The target was MazF, the toxin of the bacterial MazE/MazF toxin-antitoxin pair. Its binding site combined a largely hydrophobic stretch of strands with loops offering charged side chains and exposed backbone.

Target sequence: MKRGDVVIVSLSGDYGKMRPAVVVQHDQANPTHASIVVCPFSSCLIDAPLFRISVEPTATNGLETTSQIMVDKISAVRRDRLRQVVGRLDDAVMVQINRTLALWLGL

The starting design was an 86-residue minibinder: MLRIYLDRPKPSLALTADTETGEAMIRVGEQEVPMEEVDKVEIEDEEVKAFLAELKELVKQRDFEGIKQLWREFAEEQNGDLFIFR

Predicted starting complex, target first:
């Protein structure tokens, strides 16, 4: 798994619940760390550019419909909660994530 | 490969369908079975049962646009988060 991969994760302790998330953890930490830092997607679109990034379908990200990355819900998930890679975000979206993370975290 | 995820209060639902062969797997909560075996899964929620019965028929017909539409309608009724990947 690499930074920018769109993955299906089981968030929280409910094994039956699954949603997509984007990996935001540094690639050099991914093979060895017990957890992976991700930002989940939401299909509920809101006008909150300070912590939501709208992502439209592309050939490589796998999305059928526009969804939003919830940067404010950044979290570490156990490696065994990651199911599969379903796509990858464009570099332009990853730049937006970087900027939004910096803003949200006061960096 | 068509992948559909509906994040809702129990049970969550997921479909993985090979659009070239018509083979499909359905996940109901933590149970995953071939779509043709979905009747073997014990399901208490009558709305979910009805949805899965309709989905089974659409998968049999290989009606993938109808499948996506059925999931959109069900997700709206259930106020759930729907994600479709191709």
């Amino acid at each position: 798994m690499k930074r920018g991969d769109v993955v299906i994760v089981s968030l929280s302790g409910d094994y039956g619940k699954m949603r997509p998330a984007v990996v935001v953890q540094h690639d050099q930490a991914n093979p060895t760390h017990a957890s992976i830092v991700v930002c989940p997607f939401s299909s509920c679109l809101i006008d909150a550019p300070l912590f939501r990034i709208s992502v439209e379908p592309t050939a490589t990200n796998g999305l059928e419909t526009t969804s939003q990355i919830m940067v404010d819900k950044i979290s570490a998930v156990r490696r065994d909660r990651l199911r599969q890679v379903v796509g990858r975000l464009d570099d332009a979206v990853m730049v937006q994530i970087n900027r939004t993370l910096a803003l949200w975290l006061g960096l | 490969m068509l992948r559909i995820y509906l994040d809702r209060p129990k049970p969550s639902l997921a479909l993985t369908a090979d659009t070239e062969t018509g083979e499909a797997m359905i996940r109901v909560g933590e149970q995953e079975v071939p779509m043709e075996e979905v009747d073997k899964v014990e399901i208490e929620d009558e709305e979910v049962k009805a949805f899965l019965a309709e989905l089974k028929e659409l998968v049999k017909q290989r009606d993938f646009e109808g499948i996506k539409q059925l999931w959109r309608e069900f997700a709206e009724e259930q106020n759930g988060d729907l994600f479709i990947f191709r």

Binder strand 5 and the final residue, spanning D81 to R86, lay against target R19, S43, E64 and their neighbors, while strand 1 met target I8, M18 and R19. All structures were modeled, so every effect on binding described here is a prediction and not a measurement. Each mutant was made from the incumbent, the best binder up to that point.

The first mutant was R3G+E30L+L82F. R3 had rested on target Q84 and E30 on target Y15, while the L82 backbone hydrogen-bonded to target S43. It was predicted to bind more weakly. No reliable binding pose emerged, and the loss could not be assigned to one mutation.

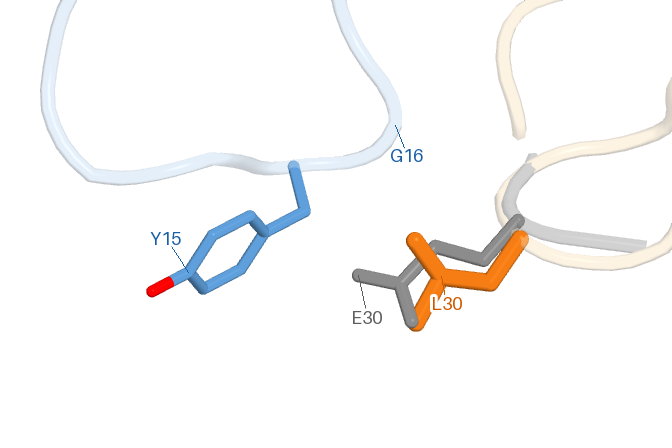
E30L overlaid on the earlier pose near target Y15 and G16, with the old side chain gray, the new one orange and the target's residues blue. In every panel, a dashed line is a polar contact in that particular model; only those that persist from model to model count as bonds in the text.

E30Q+L82Q placed glutamine at two of the same positions, those touching target Y15 and S43. The pair was computed to be unfavorable. The binder's placement was uncertain, leaving no contacts to explain why.

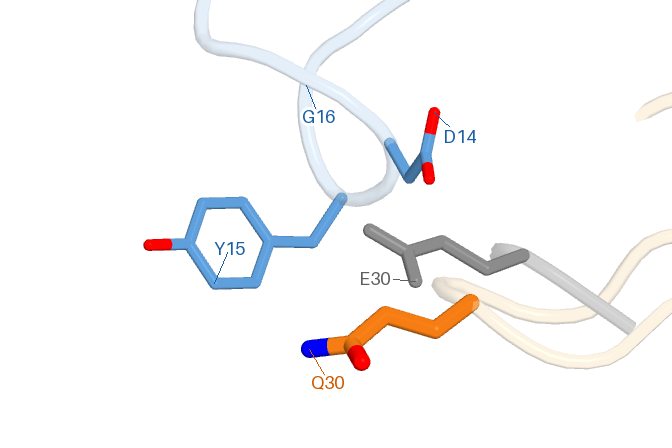
E30Q beside target D14, Y15 and G16.

P9W+I84N changed a loop proline that grazed target K17 and an isoleucine that both packed against target E64 and paired with its backbone. The mutant was predicted to bind worse and had no dependable pose. Asparagine may have suited the strand poorly, although the tryptophan could also have been responsible.

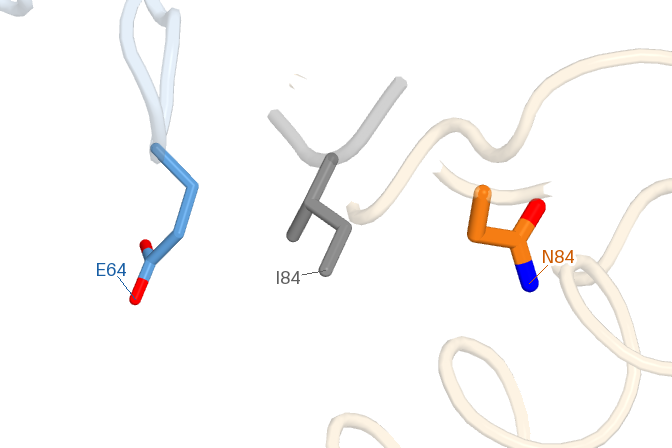
I84N overlaid on the earlier pose at target E64.

F85V shrank a side chain that lay against target V6, P20, G62, L63 and V86. It was predicted to strengthen binding and became the incumbent. V85 touched target L63, and binder R3, I84 and R86 gained packing on target V86, T65 and E64, respectively, although binder R27 and K68 lost some. The smaller, beta-branched residue probably let the strand settle better.

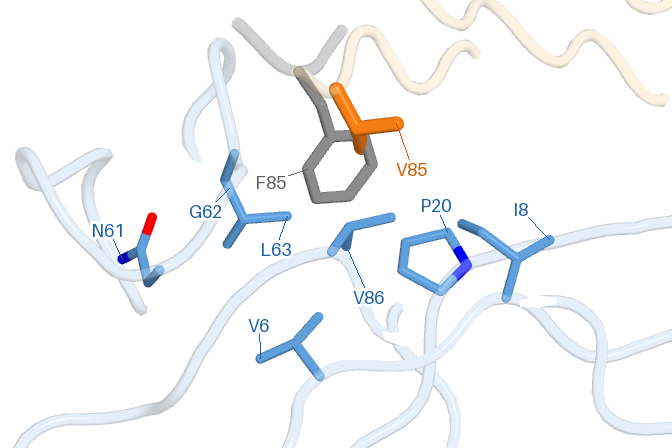
F85V among target V6, I8, P20, G62, L63 and V86.

D81E lengthened an acid that formed a salt bridge with target R19 and a hydrogen bond with S43. The mutant was predicted to bind far more tightly and was carried forward. E81 kept the bridge and hydrogen-bonded to target S42 and the backbone of S43 and C44. One extra methylene apparently put the carboxylate within better reach of these partners.

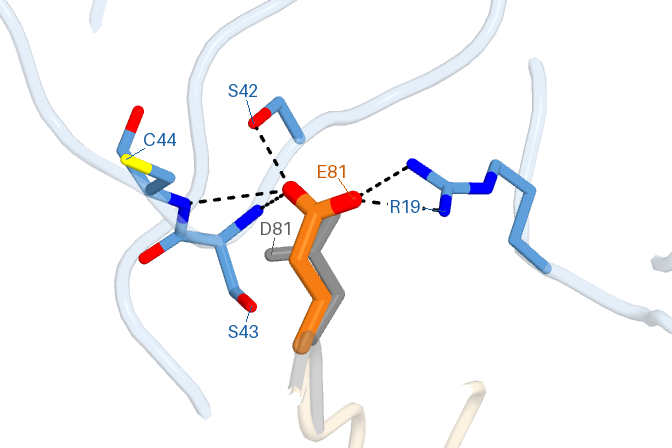
D81E with target R19, S42, S43 and C44.

A14W enlarged a strand 2 residue that scarcely reached target M18. It was predicted to be harmful. The indole packed on M18, but binder E81 lost its bond to the target C44 backbone, suggesting that in these surroundings the bulk cost more than it gained.

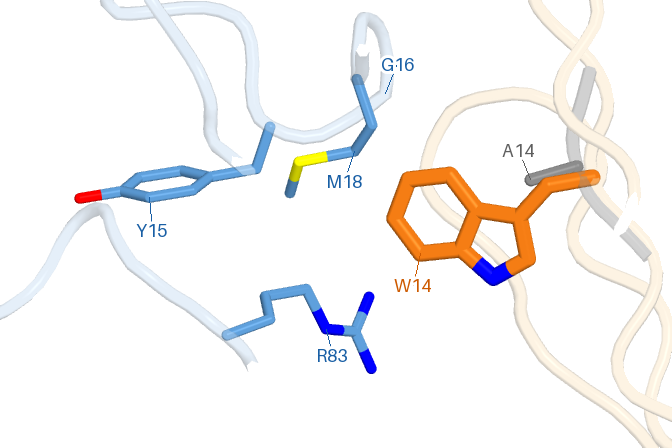
A14W near target Y15, G16, M18 and R83.

D7E extended an acid that bridged to target K17 and R19. Predicted binding was essentially unchanged, and the incumbent stayed. E7 still packed on K17 but bridged only to R19, and binder S12 lost its bond to the target G16 backbone. Extra reach seemed to offer nothing here.

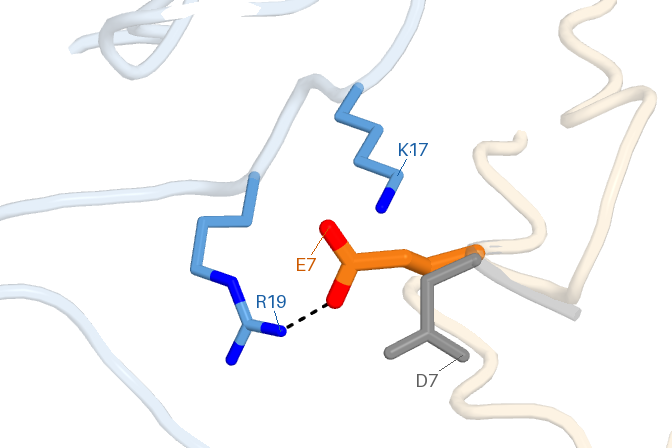
D7E beside target K17 and R19.

L82Q, now alone, altered a residue whose backbone bonded to target S43. It was predicted to weaken binding greatly, and no trustworthy pose remained. A backbone bond does not explain a side-chain preference, but leucine may have helped hold strand 5 in position.

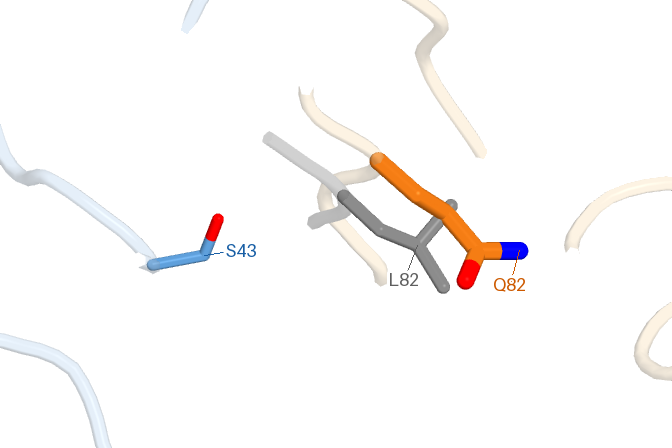
L82Q next to target S43.

K68Q neutralized a helix 2 lysine paired with target E64. The mutation was computed to be unfavorable. Q68 made no lasting target contact, so the missing salt bridge was the likely cause.

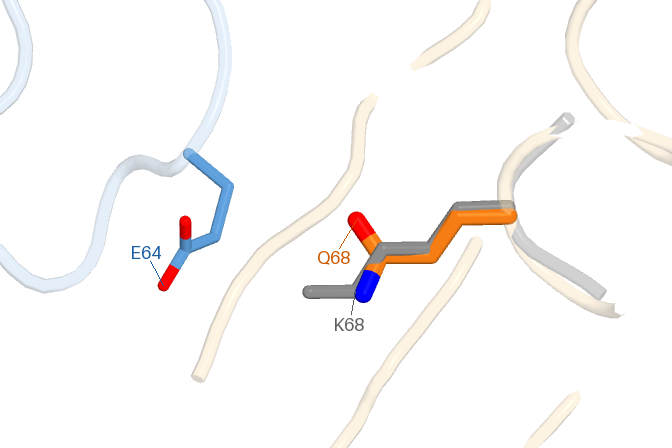
K68Q and target E64.

In Y5A+E30V+F83Y, the old Y5 had covered target I8 and M18, E30 had skimmed target Y15 and G16, and F83 had nestled among target R19, P20, F41, S42 and S43. The mutant was predicted to bind far worse and could not be placed with confidence. Disturbing two aromatic contacts at once was a plausible cause.

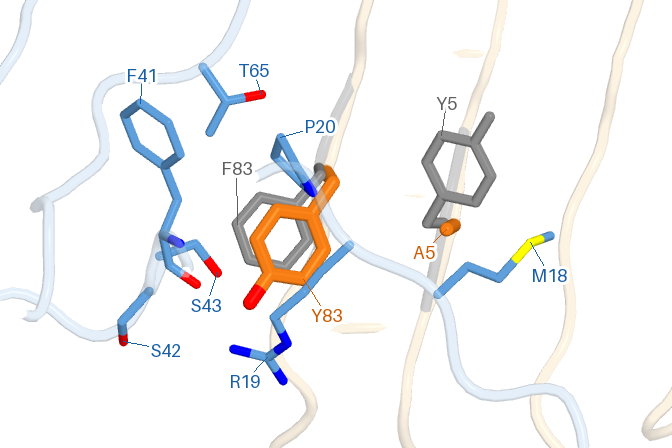
F83Y and Y5A overlaid on the earlier pose near target M18, R19, P20 and F41.

V85F restored phenylalanine where valine now sat against target I8 and V86. The reversal was computed to be strongly unfavorable. The ring regained its former contacts, but binder L82 lost its bond to target S43, E81 its bond to target C44, and R3 its packing on target V86. The larger residue seemed to touch more at its neighbors' expense.

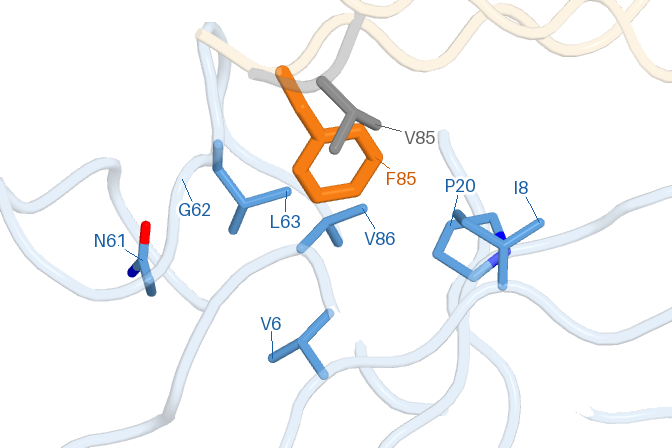
V85F among target V6, I8, P20, G62, L63 and V86.

E30G+E73R replaced two acids, one at the fringe of target Y15 and G16, the other in helix 2 without a steady partner. The pair was predicted to be helpful and gave the new incumbent. G30 only brushed target G16, R73 found no partner, and binder E81 lost its bond to target C44, so the contacts did not explain the gain.

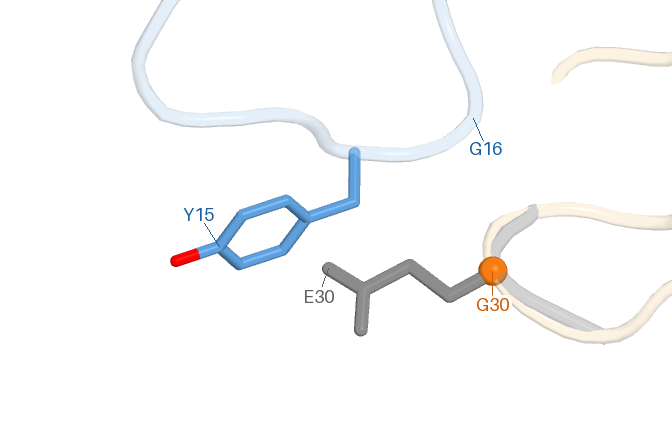
E30G near target Y15 and G16.

A14W+R27S+I43T changed the alanine near target M18, an arginine close to the like-charged target R83, and a loop residue without steady target contact. The mutant was predicted to bind better, and all three mutations were kept. W14 packed on target G16 and M18 and bonded to the Y15 backbone, while S27 grazed G16 and T43 stayed unengaged. Binder D7 and E32 gained salt bridges to target K17 and R83, respectively, although binder S12 lost hydrogen bonds. Removing R27 may have eased repulsion and made room for the previously unfavorable tryptophan, but no mutant isolated that effect.

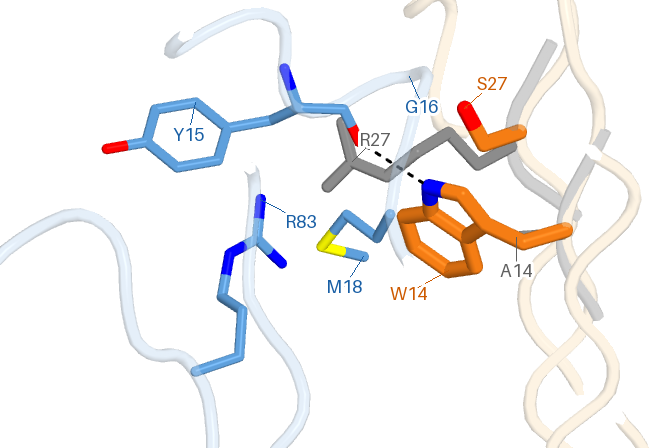
A14W and R27S with target Y15, G16, M18 and R83.

E81K+I84L+R86A reversed the charge facing target R19, reshaped the residue on target E64, and trimmed an arginine that bridged to E64 and bonded to the target backbone at T58, G62 and L63. It was predicted to bind far more weakly, with no credible pose. Repulsion from R19 and loss of the arginine's side-chain bonds could both have contributed.

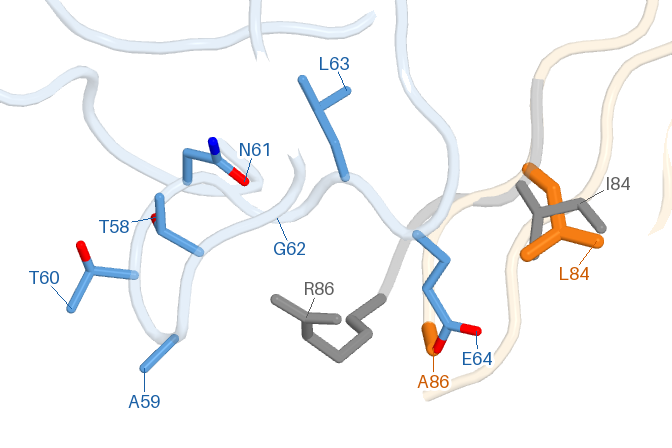
R86A and I84L overlaid on the earlier pose along target T58 to E64.

Y5R+D7E+E32H altered the tyrosine on target I8 and M18 and the acids paired with target K17, R19 and R83. The combination was predicted to be very harmful, and its pose was unresolved. Since D7E had been harmless earlier, the likelier causes were a charge on the hydrophobic patch or loss of the acid facing R83.

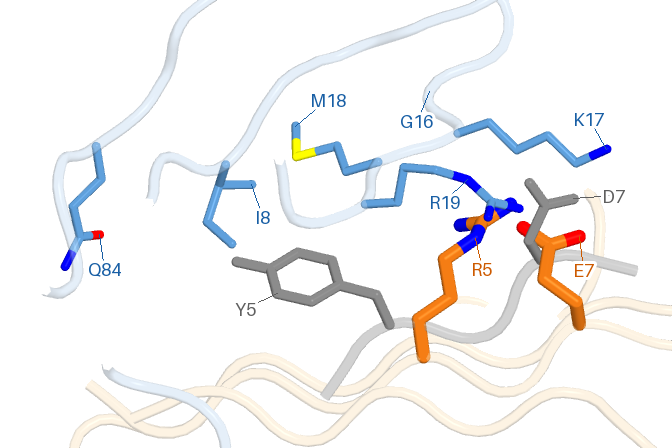
Y5R and D7E near target I8, K17, M18 and R19.

R3L+Y5I+L82T changed the residues meeting target V86, the I8 and M18 patch, and S43. It was computed to be highly unfavorable. L3 and I5 both packed on the patch, but T82 hardly reached S43, binder W14 lost its hold on target Y15 and G16, and binder E65 approached the like-charged target E64. Aliphatic packing apparently could not make up for these shifts.

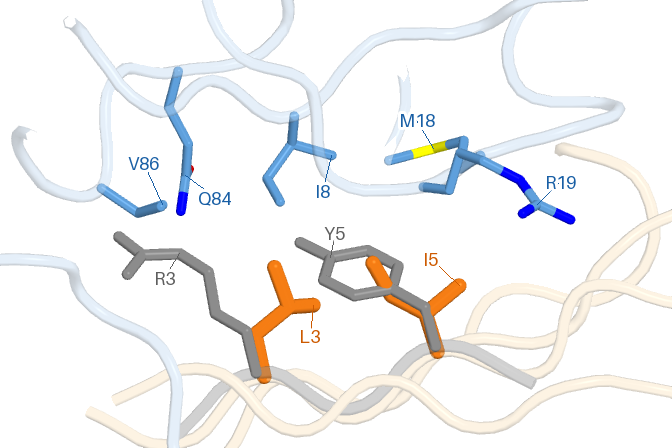
Y5I and R3L near target I8, M18, Q84 and V86.

L82N+R86I replaced the leucine bonded to target S43 and the arginine gripping the target loop from T58 to E64. The mutant was predicted to bind much worse and lacked a convincing pose. Either mutation might have sufficed, since asparagine resembles the glutamine already tried at 82 and isoleucine cannot form a salt bridge.

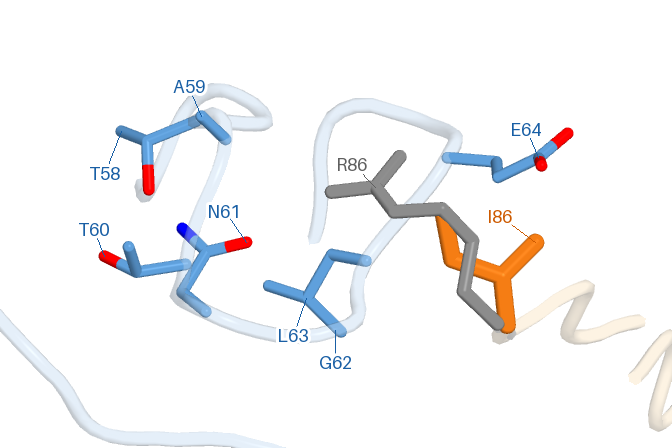
R86I beside target T58 to E64.

Y5A, on its own, removed the ring lying on target I8 and M18. It was predicted to weaken binding sharply. A5 touched only M18, binder W14 traded target Y15 and G16 for I8, and binder S12 bonded to target D14. The tyrosine therefore seemed both to cover the patch and to keep the tryptophan in place.

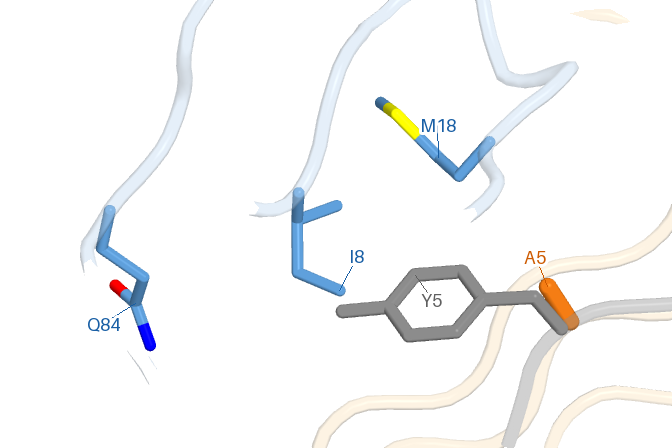
Y5A with target I8, M18 and Q84.

The best design overall carried A14W+R27S+E30G+I43T+E73R+D81E+F85V. It was predicted to bind far more tightly than the starting design, and its interface was modeled with confidence.

Final sequence: MLRIYLDRPKPSLWLTADTETGEAMISVGGQEVPMEEVDKVETEDEEVKAFLAELKELVKQRDFEGIKQLWRRFAEEQNGELFIVR

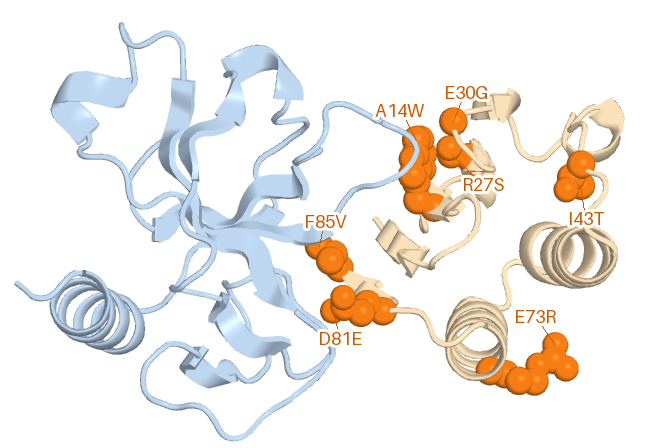
The final complex, with the target pale blue, the binder pale orange and the side chains that differ from the start as orange spheres.

The predictions favored a binder whose strand 5 made backbone hydrogen bonds with target S43 and E64. Along it, single mutations supported glutamate at 81 facing target R19, leucine at 82, and a compact valine at 85. Binder F83, I84 and R86 supplied aromatic packing, strand pairing and a grip on the target loop, though they were changed only in combinations. Elsewhere, the models favored binder Y5 over target I8 and M18, K68 opposite target E64, and acids at 7 and 32 facing target K17, R19 and R83. Binder W14 was favored only in a design that also carried S27 and T43. The clearest things to avoid in the binder were a bulky ring at 85, a polar residue at 82, a truncated side chain at 5, and loss of the positive charge at 68.